A minibinder against a bacterial DUF6876 domain-containing protein

Target sequence: MKKHELNLDQFTGTENYYRYYDMLLTDGAHYLAEKAGCFWLMDVIWSYVISKKWANREDFLTCTLSANNSVGKVVFDDGNDNLLATQEIPYTDFPLNKIRLFIVWNGNQFVVMLPGEY

Starting binder, 91 residues: NSKYSKIYSSDELLSFMIKMSEEAKGKDEFKAVLKDFEFTVTFDGKTGKMIVRDLKSPDKEVVFENTIEIDDDDEDILPNLVNFKAYLEQR

The predicted pose of the binder on its target:
């Protein structure tokens, strides 16, 4: 991909929240999903939040996608160097080599955001 | 990909994924079918492996496989199923 750039630095807070399954996406997370074509990554996040039952148990999580040579890996941790889960991604056309998302419990549901929006 | 988005409605896929993930718990092997795909999950102690076959293909070809690590008290295959959905949408 040419850098028809993902301008992620513009996101320093959020005006809107977008419902996605039982989660919320910030402006930055929603922009990323649309422009990088990665709503599939939001699905992966949802599947782990549900399957690992993180609701009411984790206040803060990170999700890191690494993508090289059309192969990806998603890593979840708690922000304190404790690995919680990994998921191999057999094929991805994600346009960056790495992206990090925060997954933050707001008392009612998880909010997925760019780090700059935290 | 619009081609594969016609296979699933959001509600149908969600219901299937939740139901299959519950029914697979505690089994060494579990199979289910949604539309033209057959899903087989096997557990070998620490991992869950899922294979998806295309039932419309002449030889029921495997079109996807994935493996996840399974906790002792959390045999949930929802991530396998969602990984297949992610694969279809990006191809």
């Amino acid at each position: 991909m040419k850098k028809h750039e993902l301008n992620l630095d513009q996101f320093t807070g959020t005006e809107n929240y977008y419902r996605y399954y039982d989660m919320l996406l910030t402006d930055g997370a929603h922009y990323l999903a649309e422009k990088a074509g990665c709503f599939w990554l939001m699905d992966v996040i949802w599947s782990y939040v549900i399957s690992k039952k993180w609701a009411n148990r984790e206040d803060f999580l990170t999700c890191t996608l690494s993508a090289n040579n059309s192969v990806g890996k998603v890593v979840f941790d708690d922000g304190n160097d404790n690995l919680l889960a990994t998921q191999e991604i057999p094929y991805t056309d994600f346009p960056l080599n790495k992206i990090r998302l925060f997954i933050v419990w707001n008392g009612n549901q998880f909010v997925v955001m760019l780090p700059g929006e935290y | 990909n619009s081609k594969y988005s016609k296979i699933y409605s959001s509600d149908e896929l969600l219901s299937f994924m939740i139901k299959m993930s519950e029914e697979a718990k505690g089994k060494d092997e579990f199979k289910a079918v949604l539309k033209d795909f057959e899903f087989t999950v096997t557990f070998d102690g620490k991992t869950g492996k899922m294979i998806v076959r295309d039932l419309k293909s002449p030889d029921k070809e495997v079109v996807f496989e994935n493996t996840i690590e399974i906790d002792d008290d959390d045999e949930d295959i929802l991530p396998n199923l969602v990984n297949f959905k992610a694969y279809l949408e990006q191809r």

The site combined a helical stretch of the target, from Trp40 to Lys52, with a strand and loop running from Gln87 to Phe94. The binder met it mainly through its second helix, with Leu78, Pro79, Val82 and Ala86 against the target's helix and Asn83 and Gln90 reaching the strand and loop. All structures and binding effects described here were computational predictions, not measurements.

The first mutant, R91Q, left predicted affinity about the same and was not kept. The binder's last residue had rested against target Tyr91, and glutamine only grazed that ring, suggesting that the contact contributed little.

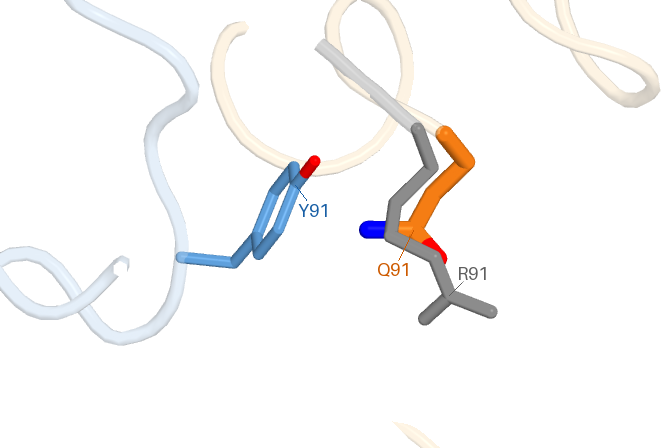
R91Q beside target Tyr91, with the old side chain gray, the new one orange and target residues blue. The close-ups each come from a single predicted structure, whose polar contacts are dashed; some don't hold up in repeat predictions, and the text doesn't count them.

With D74F, predicted affinity rose, and this mutant became the running best. Early in the binder's second helix, aspartate had only brushed target Ser51, Lys52 and Lys53, whereas phenylalanine packed against Ser51 and Lys52. A ring can lie along the hydrocarbon part of a lysine, which may explain the gain. Hydrogen bonds also appeared from binder Asp76 to target Ser51 and from the binder's Pro79 backbone to target Gln87.

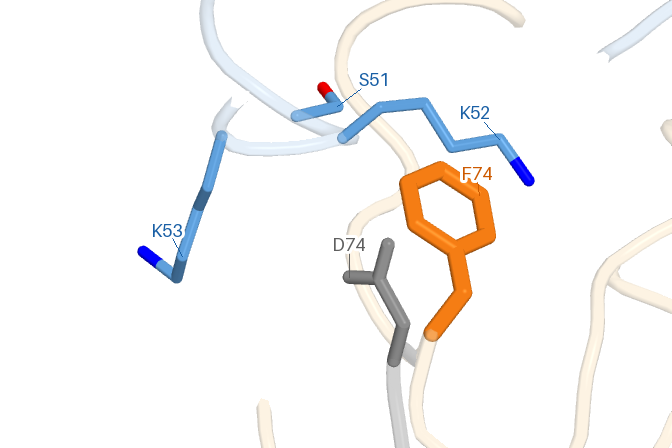
D74F with target Ser51, Lys52 and Lys53.

P79A was computed to be strongly unfavorable. The binder's proline had fitted against target Ser47, Tyr48 and Ser51, and alanine kept only Tyr48. The binder shifted, and the hydrogen bonds gained with D74F disappeared. The proline ring probably supplied both a close fit and local rigidity.

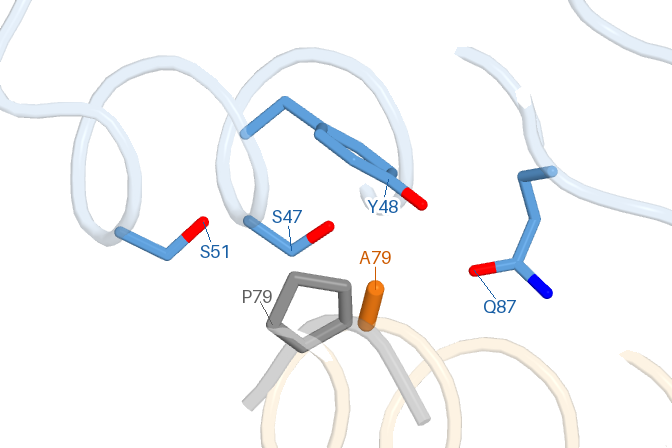
P79A with target Ser47, Tyr48, Ser51 and Gln87.

Predicted affinity increased with N80Q, which joined D74F in the running best. The binder's asparagine had hardly reached target Gln87, while glutamine, longer by one methylene, hydrogen-bonded to it. The extra reach was a plausible cause, although the binder's first helix also traded contacts: Ser10 and Leu13 settled against target Trp46 as Ile18 left it.

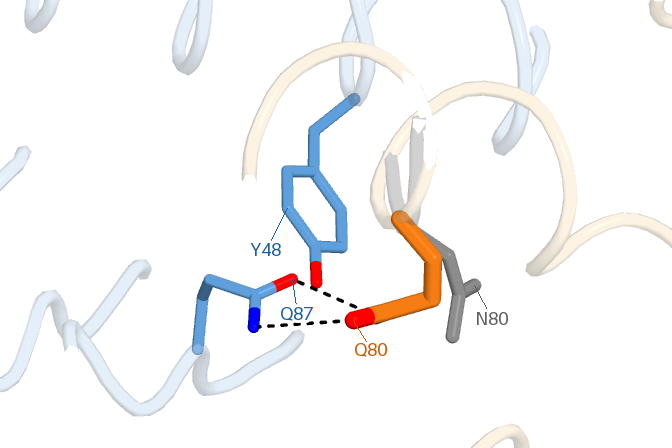
N80Q with target Tyr48 and Gln87.

P79L made predicted affinity fall sharply. Leucine still touched target Ser47, Tyr48 and Ser51, but binder Gln80 and Asn83 lost their hydrogen bonds to the target's strand. Taken with the alanine result, this suggested that proline's particular shape held the helix in position.

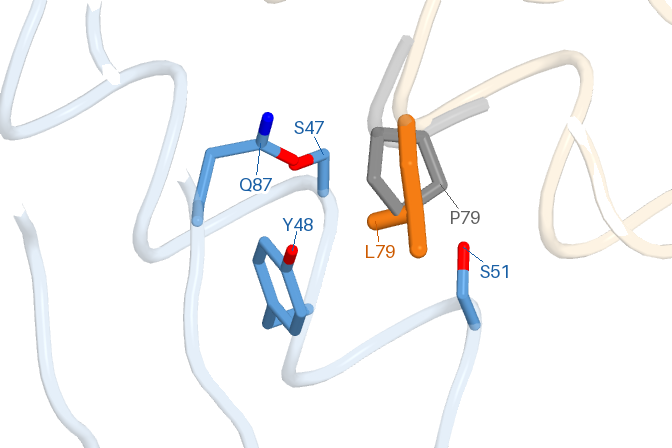
P79L with target Ser47, Tyr48, Ser51 and Gln87.

Together, L14I and L78Y were predicted to impair binding severely. Both binder leucines had lain against target Trp46, and Leu78 also against Ser47 and Ile50. Isoleucine made no lasting contact, tyrosine kept only Ser47, and binder Ser10, Leu13 and Val82 also came away from Trp46. The loss of this largely nonpolar cluster was the likely cause, though neither change could be singled out.

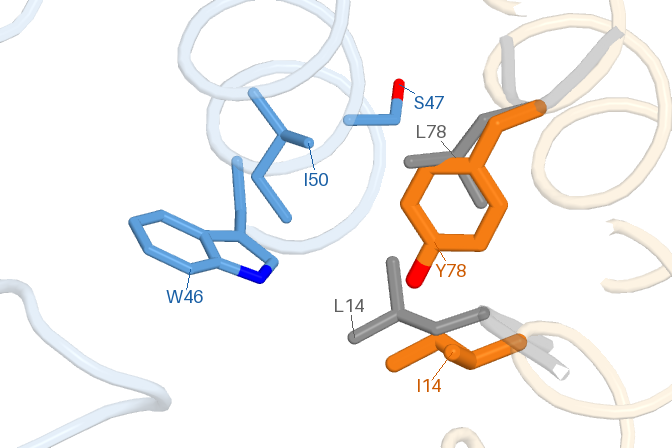
L78Y and L14I with target Trp46, Ser47 and Ile50.

Predicted affinity decreased for the mutant carrying S2M and V82T. Binder position 2 had no stable contact with the target in either form. Mid-helix, Val82 had packed against target Asp43, Val44, Trp46 and Ser47, and threonine gave up Asp43 and Val44 while hydrogen-bonding to Ser47. The new bond may not have repaid the lost packing, but V82T was not tested alone.

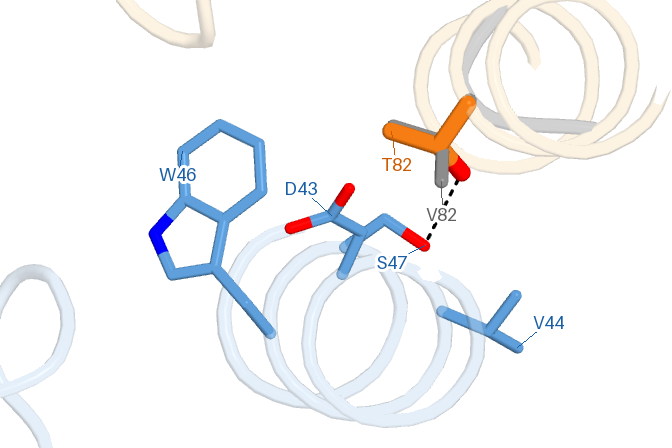
V82T with target Asp43, Val44, Trp46 and Ser47.

The pair N66Q and Y87V was computed to be favorable, and both changes were carried forward. Position 66, on a binder strand, only skimmed the target before and after. Near the end of the binder's second helix, Tyr87 had leaned on target Tyr91, whereas valine packed on target Pro90, which binder Phe64 no longer did. A compact nonpolar group may have suited the proline ring, though the credit belonged to the pair.

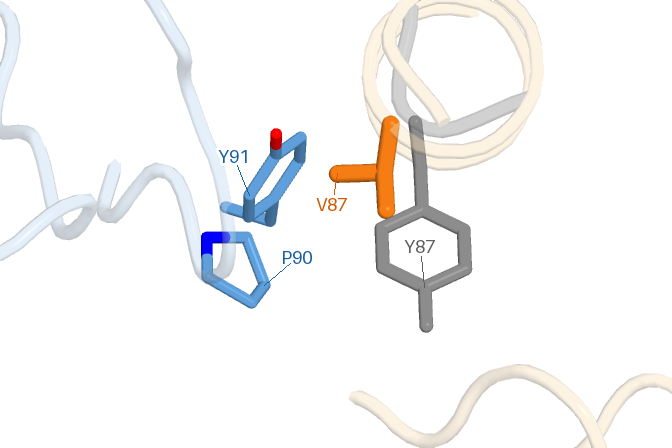
Y87V with target Pro90 and Tyr91.

A86M brought a large decrease in predicted affinity. Like the binder's alanine, methionine packed on target Trp40, and it reached Ile89 as well. However, binder Asn83 lost its hold on target Gln87 and the Glu88 backbone, and binder Gln90 lost its hydrogen bond to Trp40. The bulkier side chain seemed to wedge its neighbors away.

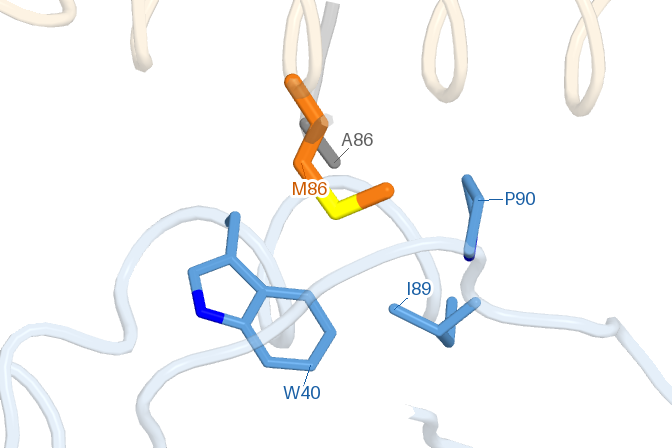
A86M with target Trp40, Ile89 and Pro90.

When Q80L was combined with the reversion V87Y, predicted affinity fell steeply. Leucine could not replace the binder's hydrogen bond to target Gln87, and tyrosine packed on target Tyr91 instead of Pro90. Binder Asp73 also lost a salt bridge to target Lys53. New hydrogen bonds from binder Gln66 to the target's strand evidently did not compensate.

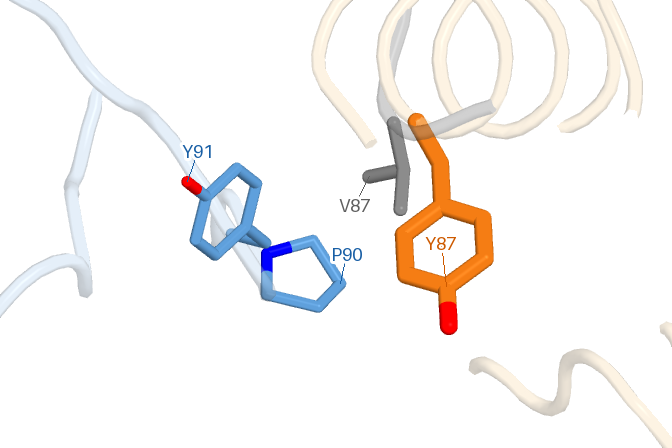
V87Y with target Pro90 and Tyr91.

L78N with Q90V was predicted to impair binding greatly, and the binder could not be placed reliably, so its new contacts were unknown. Binder Leu78 had covered target Trp46 and Ile50. Binder Gln90 had hydrogen-bonded to target Trp40, Thr92 and the backbone of Tyr91 and Asp93. A polar group in the first place and a nonpolar one in the second may have loosened both ends of the helix.

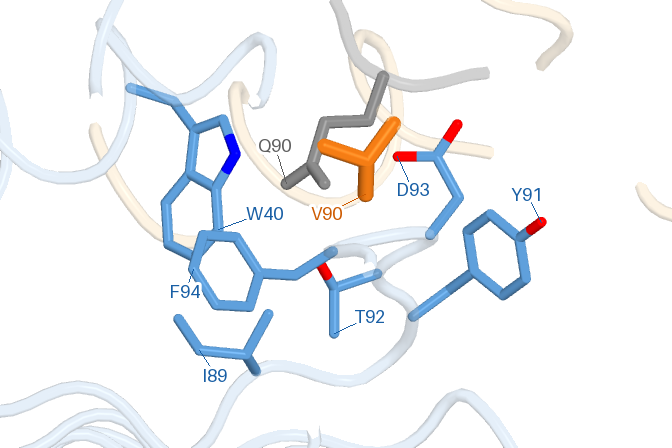
Q90V with target Trp40, Ile89, Tyr91, Thr92, Asp93 and Phe94.

E75R lowered predicted affinity. The binder's glutamate had packed on target Ser51 and formed a salt bridge with Lys53. Arginine found no lasting partner, and the binder moved on the target. A positive charge was presumably a poor match for this lysine-bearing edge.

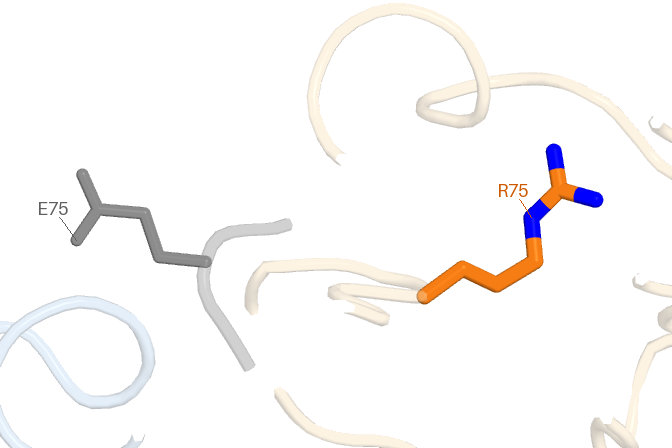
E75R, with the old binder overlaid on the new pose and no target residue near enough to draw.

A86I proved strongly unfavorable in the computation. Isoleucine added contact with target Ile89, as methionine had, but binder Gln90 lost its hydrogen bonds to target Trp40 and Thr92, and binder Asn83 no longer packed on target Gln87. Straight or branched, a larger side chain apparently crowded this spot.

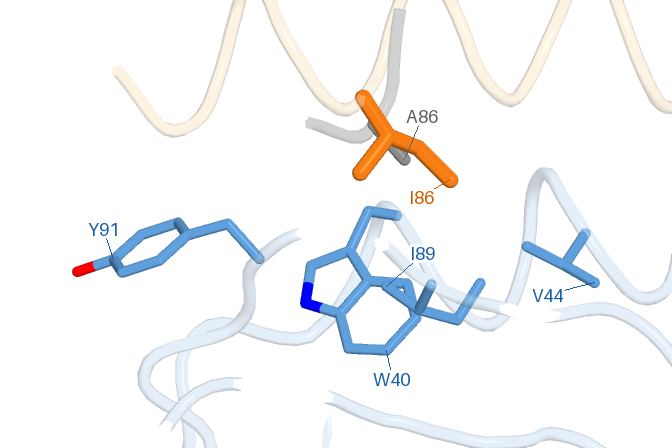
A86I with target Trp40, Val44, Ile89 and Tyr91.

Predicted affinity also fell with E75Y. Tyrosine kept the packing on target Ser51 and added a backbone hydrogen bond to it, but lacked the salt bridge to Lys53. Since both replacements of binder Glu75 removed that bridge, the negative charge probably mattered.

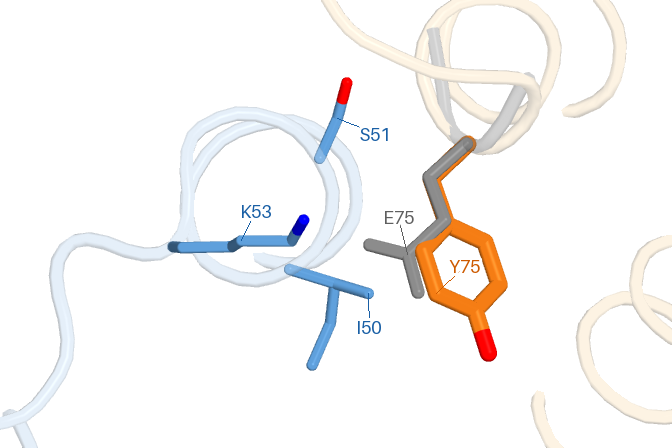
E75Y with target Ile50, Ser51 and Lys53.

Q66H and V82S together decreased predicted affinity greatly. At binder position 66, histidine lost even the light contact that glutamine had made. Serine at 82 only grazed target Asp43, Val44 and Ser47 and left Trp46, as did binder Ser10. Like the threonine mutant, this pointed to a need for nonpolar bulk at 82, again without isolating the change.

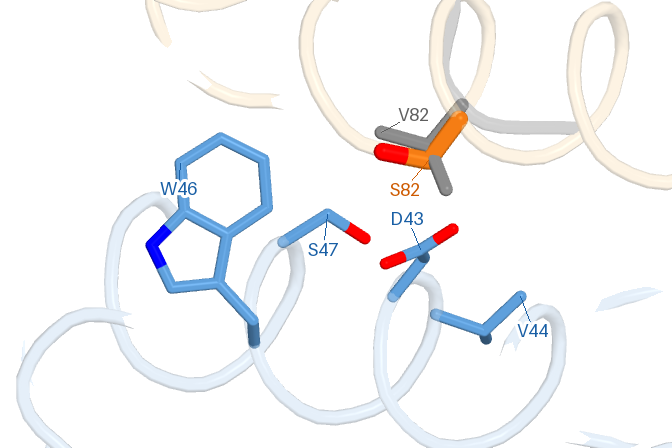
V82S with target Asp43, Val44, Trp46 and Ser47.

For V87M, the computed effect was highly unfavorable. Methionine lost the valine's packing on target Pro90 and settled nowhere else on the target. Binder Gln80 also lost its hydrogen bond to target Gln87, though binder Gln66 gained one. Being nonpolar was apparently not enough here without valine's compact shape.

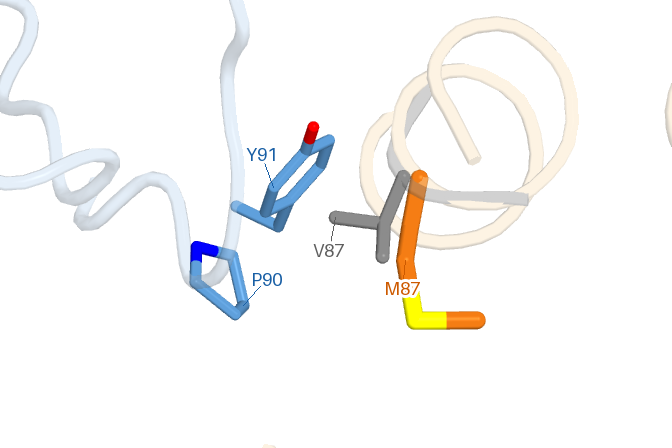
V87M with target Pro90 and Tyr91.

Q90W was predicted to impair binding heavily. Tryptophan packed on target Trp40 but made none of the hydrogen bonds that the binder's glutamine had formed with that residue and the loop from Tyr91 to Asp93. An amide both donates and accepts hydrogen bonds, a role that a bulky indole probably could not fill.

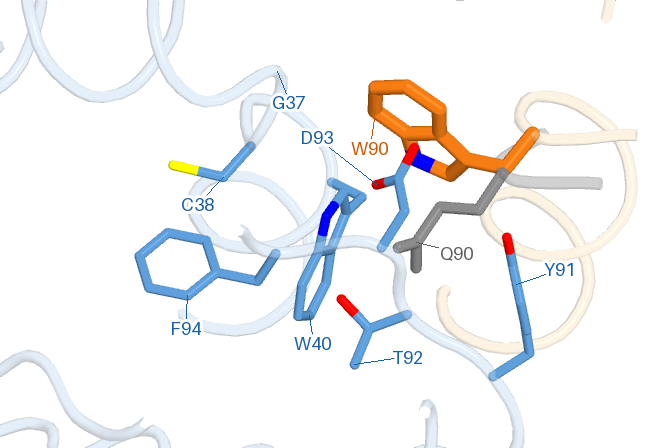
Q90W with target Gly37, Cys38, Trp40, Tyr91, Thr92, Asp93 and Phe94.

With S10V and Q80E, predicted affinity decreased. On the binder's first helix, valine packed against target Tyr21 and Trp46 just as serine had. Glutamate at 80 kept glutamine's length but lost the hydrogen bond to target Gln87. The missing amide was the likelier cause, although the changes were not separated.

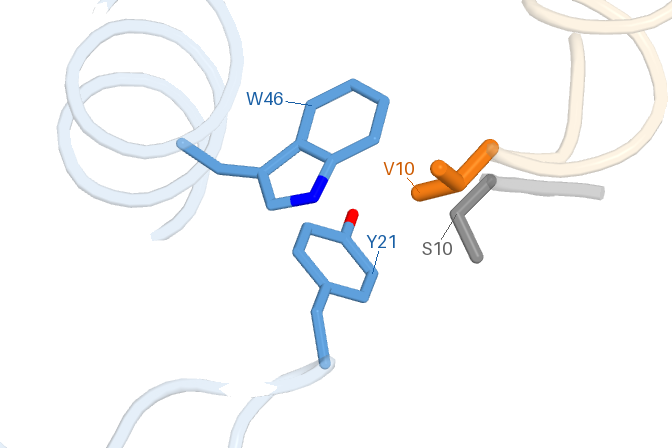
S10V with target Tyr21 and Trp46.

The best design overall carried N66Q, D74F, N80Q and Y87V. Its predicted affinity was far higher than that of the starting binder, and its interface was modelled with confidence. Phe74 was no longer among its clear contacts, so direct packing may not have fully explained that early gain.

Final sequence: NSKYSKIYSSDELLSFMIKMSEEAKGKDEFKAVLKDFEFTVTFDGKTGKMIVRDLKSPDKEVVFEQTIEIDDDFEDILPQLVNFKAVLEQR

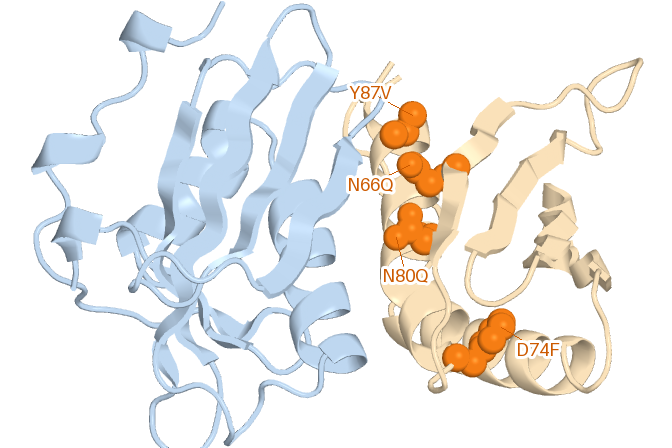
The final complex, with the target pale blue, the binder pale orange and side chains that differ from the start as orange spheres.

Against this target, the predictions favored a closely fitted binder helix, with Pro79 against target Ser47, Tyr48 and Ser51, and a residue as small as Ala86 against target Trp40. Mutants with paired changes also supported nonpolar binder residues around target Trp46, particularly Leu78 and Val82. A compact valine at binder position 87 suited target Pro90.

Among polar groups, the predictions favored glutamine at binder position 80 to reach target Gln87, glutamine at 90 to bond with target Trp40 and the nearby loop, and an acid at 75 facing target Lys53. They disfavored replacing the binder's Pro79, enlarging Ala86, trading those amides for nonpolar groups, or removing the charge of Glu75. Added contacts brought no predicted benefit where they displaced the hydrogen bonds of binder Asn83 and Gln90.